Side-chain edits in a minibinder against the copper chaperone PCu(A)C

A methionine flanked by two arginines marks the site studied here on PCu(A)C, a copper chaperone from Pseudomonadota, whose sequence below may represent a single domain. The binder was a 94-residue miniprotein. All structures and effects on binding were computed, the effects being judged from how a predictive model rated the interface, and nothing was measured.

Target sequence: MGRNTGWLLALLLAASAGAMAKNGGVRVENAWTRAVPAVAPVAGGFLTVVNDGGSADRLLRIETDAAQRVEIHQMRNDGGVMRMRALPDGVAVPAHGRVEFKPGGYHLMLIQPKRALAEGGRFDATLVFQRAGRVKATFEVRGMGAGG

Starting binder: MKIKKEILSATLFIYTKDGKETSDLLLGVKLEDEDSDEVIYEWQMYPNVKDVKYDPEKETLTVTSDGRTFVFSLKDKEGGVFLLSDDYPFEVTE

Folding the sequences together gives this model.
Amino acid sequence: MGRNTGWLLALLLAASAGAMAKNGGVRVENAWTRAVPAVAPVAGGFLTVVNDGGSADRLLRIETDAAQRVEIHQMRNDGGVMRMRALPDGVAVPAHGRVEFKPGGYHLMLIQPKRALAEGGRFDATLVFQRAGRVKATFEVRGMGAGG
Amino acid sequence: MKIKKEILSATLFIYTKDGKETSDLLLGVKLEDEDSDEVIYEWQMYPNVKDVKYDPEKETLTVTSDGRTFVFSLKDKEGGVFLLSDDYPFEVTE
Repeated sequence: MGRNTGWLLALLLAASAGAMAKNGGVRVENAWTRAVPAVAPVAGGFLTVVNDGGSADRLLRIETDAAQRVEIHQMRNDGGVMRMRALPDGVAVPAHGRVEFKPGGYHLMLIQPKRALAEGGRFDATLVFQRAGRVKATFEVRGMGAGG
Repeated sequence: MKIKKEILSATLFIYTKDGKETSDLLLGVKLEDEDSDEVIYEWQMYPNVKDVKYDPEKETLTVTSDGRTFVFSLKDKEGGVFLLSDDYPFEVTE
């Protein structure tokens, strides 16, 4: 009967429309930094970007009041020395994919923290994506030796 | 091709990991190809440092990282030298 088929189609269409998350299905998981005193020149930051959407995206920059600026870096092991260089064009995030920022890989460098980042503390940031736009994240401050 | 390395800052992180004191050295560096105009800024981390010695007359920092000994000149750098500990954060600004 057309009424029963029409309801099932309407429910499926409504569920599909309701499943389109704002930010194109891009979200941030497990955002954290290492603890540092206020005088530290830098602090390391880490997170995972998950793109549940069907379109590739690119993380362009991070904004926060916790530091003078945030740089996106890639780490390379060069004979036991970890060399870290900025990626000024950011990081690609594949459709239906994940990009993990972790010690030994991609990471964030908080340049000139504006205050001490004390273990157990938190601060807010906004990740700016090419397609998804602005995505908020809360960073958790862990111990100075965390993650590595 | 000659690469000149200039140390802009040195930070020694001192922390406890698995009940054991561990130290890492983080250098801010400028790399310059003396035969071209190319300049690269990067951070270099020397893990698991031991036998840290500072010679104030020569302004050199000597460390052993994973069994390899390095000597760094800190003379006339613009950045600070920092000793950062999870128990007692220290600042060395010279």

In the starting model, the binder's third strand paired with a target strand, through backbone hydrogen bonds from Trp43 to target Met84 and from Met45 to target Met82. Trp43 also lay against target Val42, Met84 and Met109, and binder Tyr46 against target Val81. Other binder residues met the target loops around Pro37 and Met144. A script chose the edits, all in the binder, and applied each set to the running best, initially the starting design.

Step 1. E42D/E91D was predicted to be severely damaging. Binder Glu42, on strand 3, had formed salt bridges with target Arg83 and Arg85, while Glu91, in a loop, had rested on target Val39. The variant could not be placed with confidence. Aspartate keeps the charge but is one methylene shorter, so lost reach was a possible cause. Neither edit was kept.

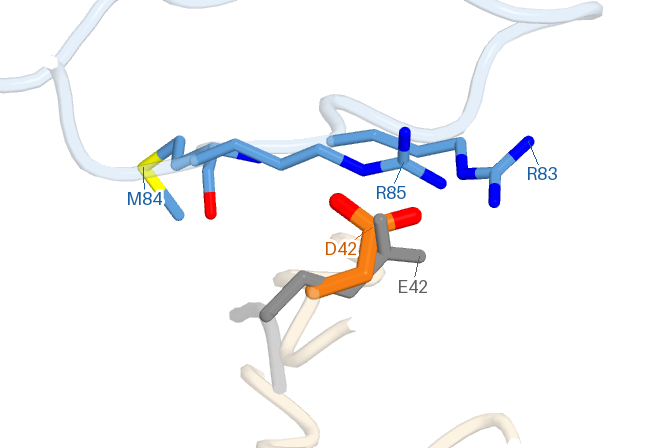
E42D near target Arg83, Met84 and Arg85, with the variant laid onto the earlier pose and the old side chain in gray, the new one in orange and target residues in blue. The close-ups each come from a single predicted structure, whose polar contacts are dashed; the discussion ignores those that don't recur across predictions.

Step 2. L84M/D86N gave a predicted loss and was dropped. Binder Leu84, on strand 7, had sat against target Pro37 and Ala40, and loop residue Asp86 had grazed target Met144. No reliable pose emerged. The longer methionine may have fitted poorly against the target loop, although the removal of Asp86's charge could also have mattered.

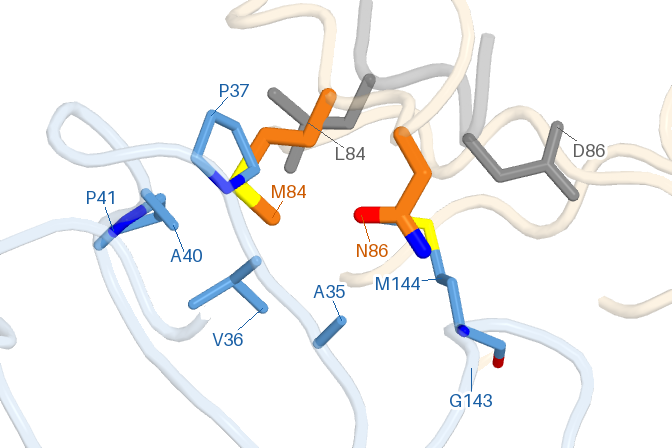
L84M/D86N with target Pro37, Ala40 and Met144.

Step 3. L84A/F90K produced a large predicted gain and became the running best. Binder Ala84 still touched target Pro37 but no longer Ala40, and loop position 90 had no stable target contact as either residue. Binder Phe82 and Glu91 both left target Val39. These losses did not explain the gain. Together with step 2, the result suggested that a small residue at binder position 84 suited the loop, but Lys90 may have contributed.

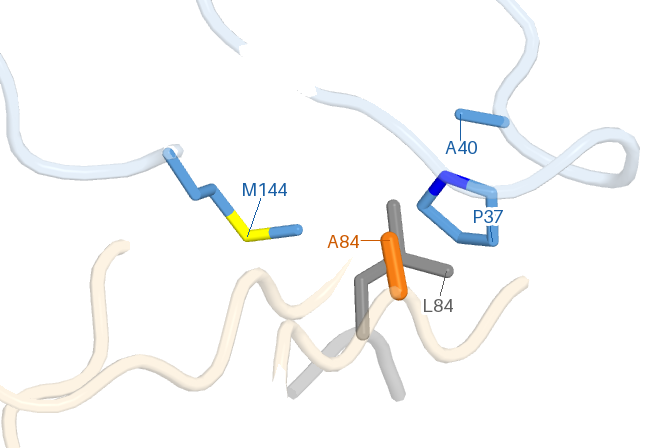
L84A with target Pro37, Ala40 and Met144.

Step 4. L31I/P47R was predicted to weaken binding greatly and was discarded. Binder Leu31, on strand 2, had only brushed target Arg83 and Arg85, as loop residue Pro47 had target Gly80. The variant had no dependable pose, which such light contacts hardly explained. Replacing the proline may have loosened the loop after strand 3 while adding positive charge near an already basic target strand.

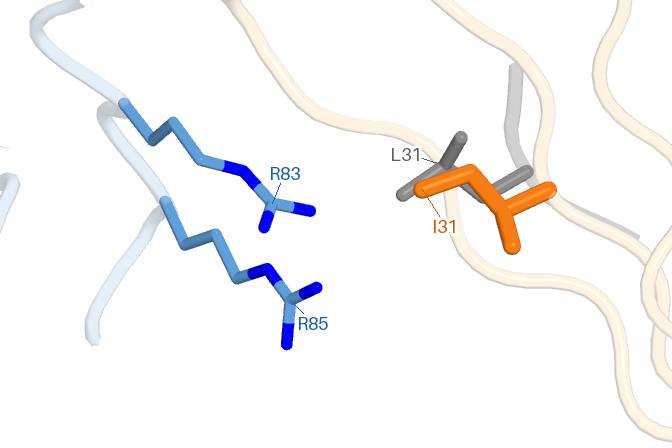
L31I near target Arg83 and Arg85, with the variant laid onto the earlier pose.

Step 5. L26A/E42D brought a large predicted loss, leaving the running best in place. Binder Leu26, on strand 2, had lightly touched target Val42 and Met84, and Glu42 had bridged the two target arginines. The binding pose became uncertain, as in step 1. The recurrence suggested that aspartate was too short at position 42, though trimming Leu26 also removed hydrophobic bulk.

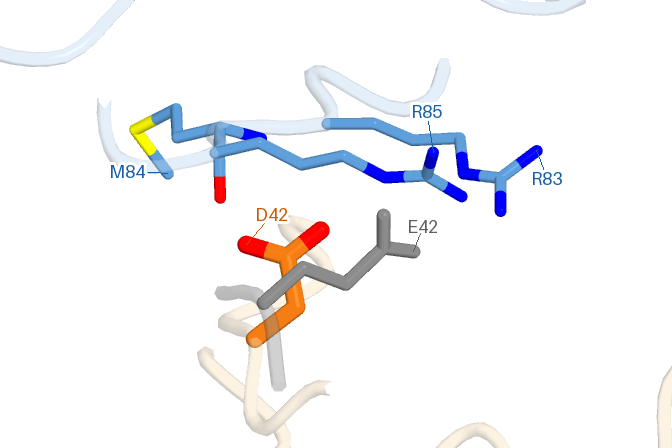
E42D near target Arg83, Met84 and Arg85, with the variant laid onto the earlier pose.

Step 6. K17E/Q44N was predicted to be tolerated, with essentially no change, and was not carried forward. Binder Lys17, on strand 1, had leaned on target Gly148 and hydrogen-bonded to its backbone, whereas Glu17 merely skimmed Gly145 and Gly148. Asn44, like Gln44, stayed in marginal contact with target residues 81 to 84. Binder Phe82 regained target Val39, while Glu42 lost its packing on target Arg83. The Lys17 hydrogen bond therefore appeared dispensable.

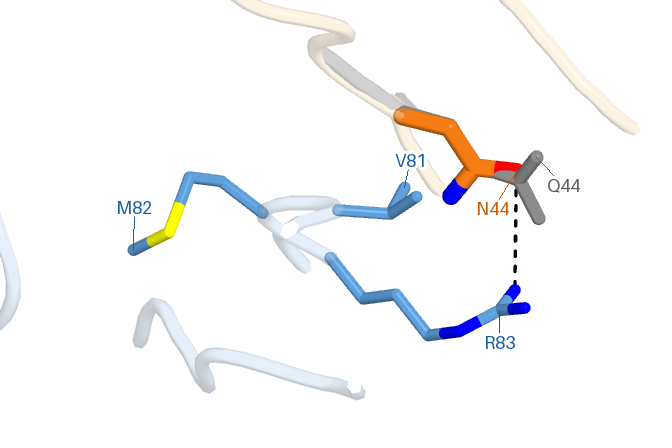
Q44N with target Val81, Met82 and Arg83.

Step 7. L26K/F82P was predicted to be highly damaging and was set aside. Binder Phe82 had covered target Pro41, and Leu26 had bordered target Val42 and Met84. No trustworthy pose was obtained. Proline removes the aromatic ring and a backbone hydrogen-bond donor from strand 7, and lysine brings charge toward a nonpolar patch, so either could have been responsible.

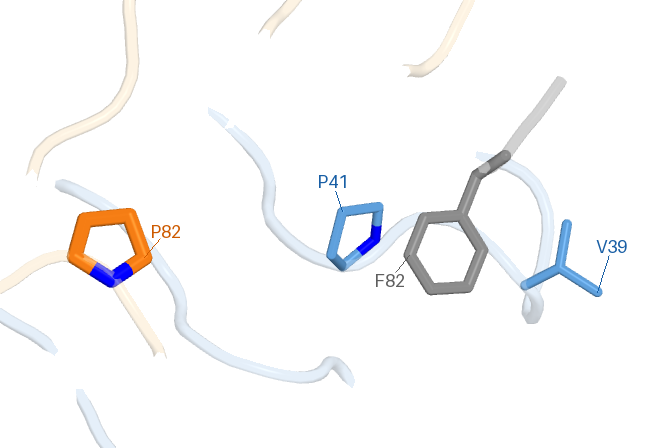
F82P near target Val39 and Pro41, with the variant laid onto the earlier pose.

Step 8. T11S/R68S led to a large predicted loss and was not retained. Binder Thr11, on strand 1, had packed against target Pro41, which serine, lacking the methyl group, scarcely reached. Arg68, on strand 6, had hydrogen-bonded to the backbone of target Gly79, whereas Ser68 made no lasting contact. Binder Gln44 settled onto target Val81, apparently too little to offset two weakened contacts.

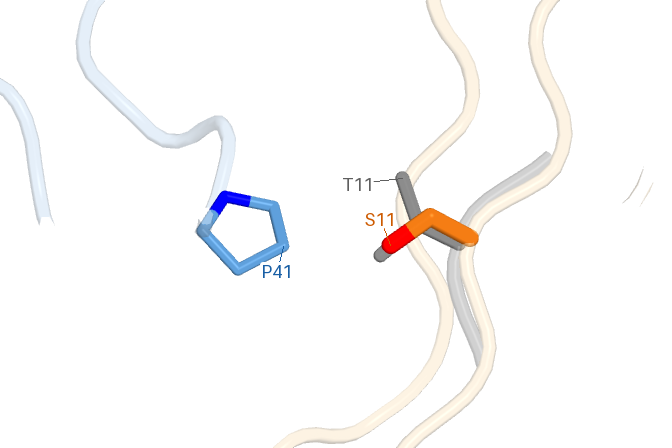
T11S with target Pro41.

Step 9. F82Y/Y88F was predicted to be advantageous and became the running best, alongside the edits from step 3. Binder Phe82 had contacted only target Pro41, but Tyr82 spanned both Val39 and Pro41. Loop position 88 had no stable target contact before or after. Broader aromatic coverage of the nonpolar loop was a plausible explanation, although an indirect effect of Phe88 could not be excluded.

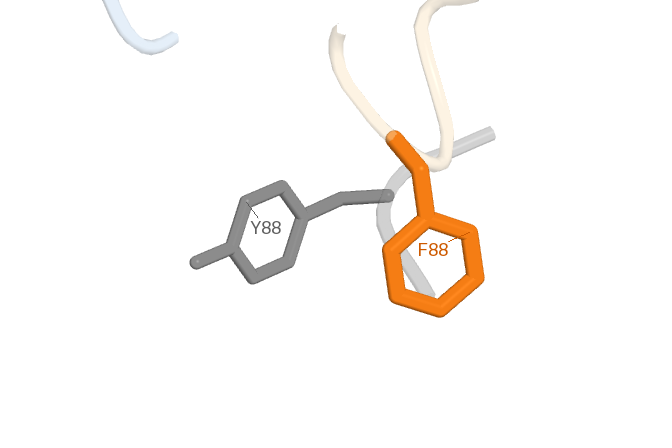
Y88F, with no target residue close enough to be drawn.

Step 10. S65F/E91P was predicted to weaken binding and was dropped. Binder position 65, on strand 5, made no stable target contact as either residue, and Pro91 lost the contact that Glu91 had recovered with target Val39. Binder Val81 now met target Pro37, Ala40 and Met144, while Tyr82 left target Val39 and Pro41 and Arg68 lost its bond to target Gly79. The pattern suggested a less favorable seating of the binder.

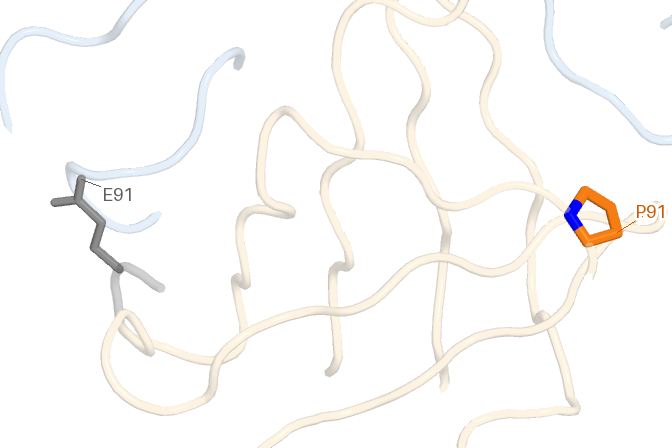
E91P, with the old binder laid onto the new pose and no target residue close enough to be drawn.

Step 11. T16E/S65F resulted in a large predicted loss, and the running best stood. Neither binder position 16, on strand 1, nor position 65 engaged the target steadily before or after. Yet the same Tyr82 and Arg68 contacts vanished, binder Val81 again met target Pro37 and Ala40, and Gln44 gained target Val81. The bulky Phe65, shared with step 10, probably caused the rearrangement indirectly.

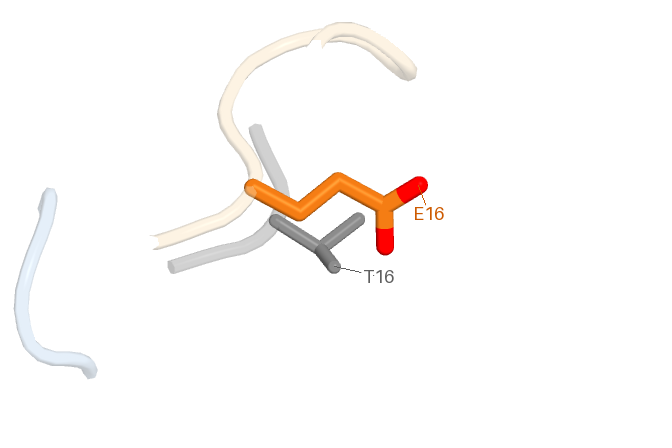
T16E, with no target residue close enough to be drawn.

Step 12. F13L/Q44E was predicted to weaken binding sharply and was discarded. On binder strand 1, Leu13 kept Phe13's contact with target Met144. Glu44 went from glutamine's light touch to packing on target Val81 and Arg83, with a salt bridge to the latter. However, binder Glu42 lost its packing on Arg83, and binder Lys5 came near that like-charged residue. The new salt bridge may have been outweighed by these changes or by losing an aromatic partner for the methionine.

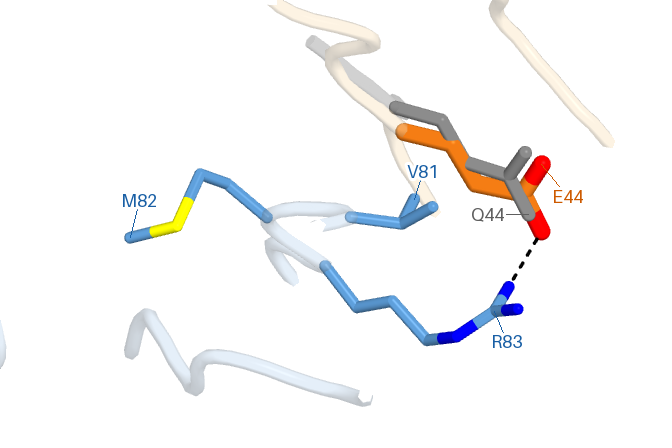
Q44E with target Val81, Met82 and Arg83.

Step 13. F13L/I40E was predicted to be very damaging and was not kept. Binder Phe13 had lain on target Met144, and Ile40, on strand 3, against target Arg85. The variant's placement was unreliable, even though glutamate might have complemented the arginine. This second loss with Leu13 pointed to a preference for the ring, but giving up isoleucine's nonpolar surface may also have hurt.

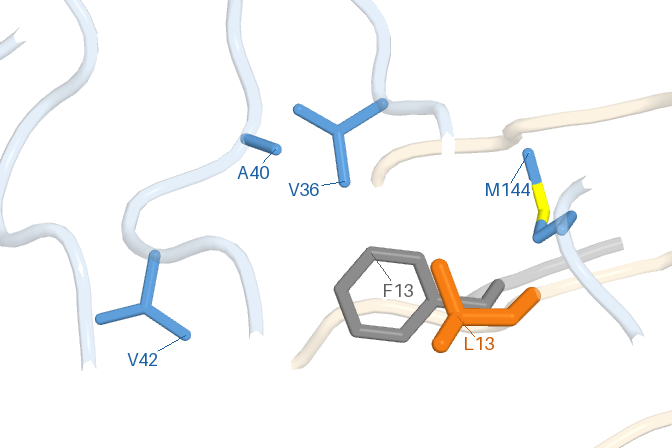
F13L with target Val36, Ala40, Val42 and Met144.

Step 14. Y15R/P89M incurred a large predicted loss and was set aside. Binder Tyr15, on strand 1, had covered target Met144 and Gly145; Arg15 kept only Met144 and approached target Arg34. In the binder loop, Pro89 had by then no stable target contact, whereas Met89 reached target Ala35, Val36, Pro37 and Met144. Charge repulsion and the missing ring may have outweighed this added packing.

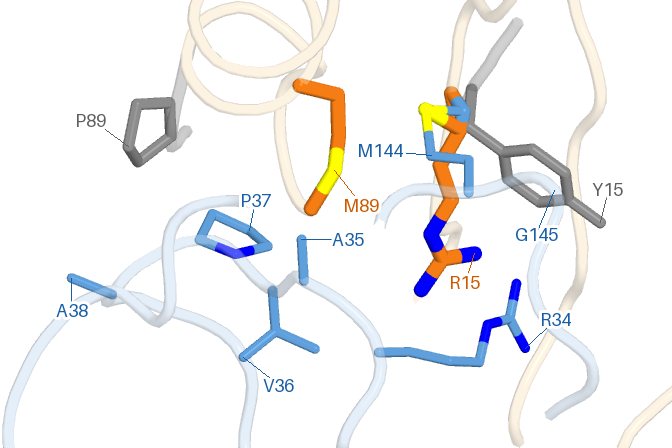
Y15R/P89M with target Arg34, Ala35, Val36, Pro37, Met144 and Gly145.

Step 15. E42R/M45E was predicted to be strongly damaging and was dropped. Binder Glu42 had paired with target Arg83 and Arg85, and Met45 had bonded through its backbone to target Met82. No credible pose remained. Arg42 presumably turned attraction into repulsion, and glutamate, a poorer strand former than methionine, may have disturbed the pairing.

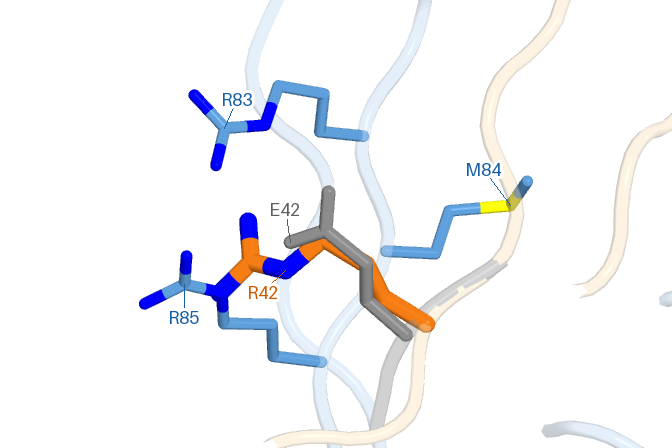
E42R near target Arg83, Met84 and Arg85, with the variant laid onto the earlier pose.

The overall best was the design from step 9, carrying F82Y/L84A/Y88F/F90K. Its interface was modelled with confidence, and it was predicted to bind far better than the starting design.

Final binder: MKIKKEILSATLFIYTKDGKETSDLLLGVKLEDEDSDEVIYEWQMYPNVKDVKYDPEKETLTVTSDGRTFVFSLKDKEGGVYLASDDFPKEVTE

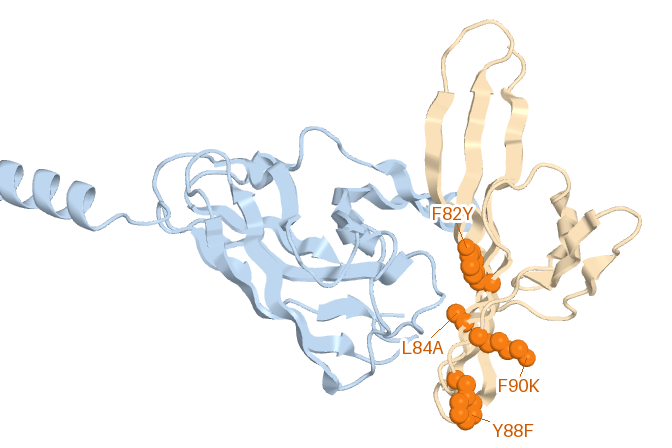
The whole final complex, with the target in pale blue, the binder in pale orange and side chains that differ from the start as orange spheres.

The predictions favored a binder that paired a strand with target Met82 and Met84 and offered a full-length acidic side chain, Glu42, to target Arg83 and Arg85, with nonpolar Ile40 beside it. Binder Trp43 and Tyr46 supplied aromatic packing along this strand, though neither was varied. At the target loops, the favored binder residues were aromatic Phe13 and Tyr15 against Met144, Tyr82 across Val39 and Pro41, methyl-bearing Thr11 at Pro41, a small Ala84 at Pro37 and a long hydrogen-bond donor, Arg68, at Gly79.

The predictions disfavored shortening or reversing the charge of binder Glu42, placing positive charge near the target's arginines, removing the interface rings, and adding bulk at binder position 65. Extra contacts did not ensure a predicted gain. Because edits always came in pairs, each of these preferences remained an inference.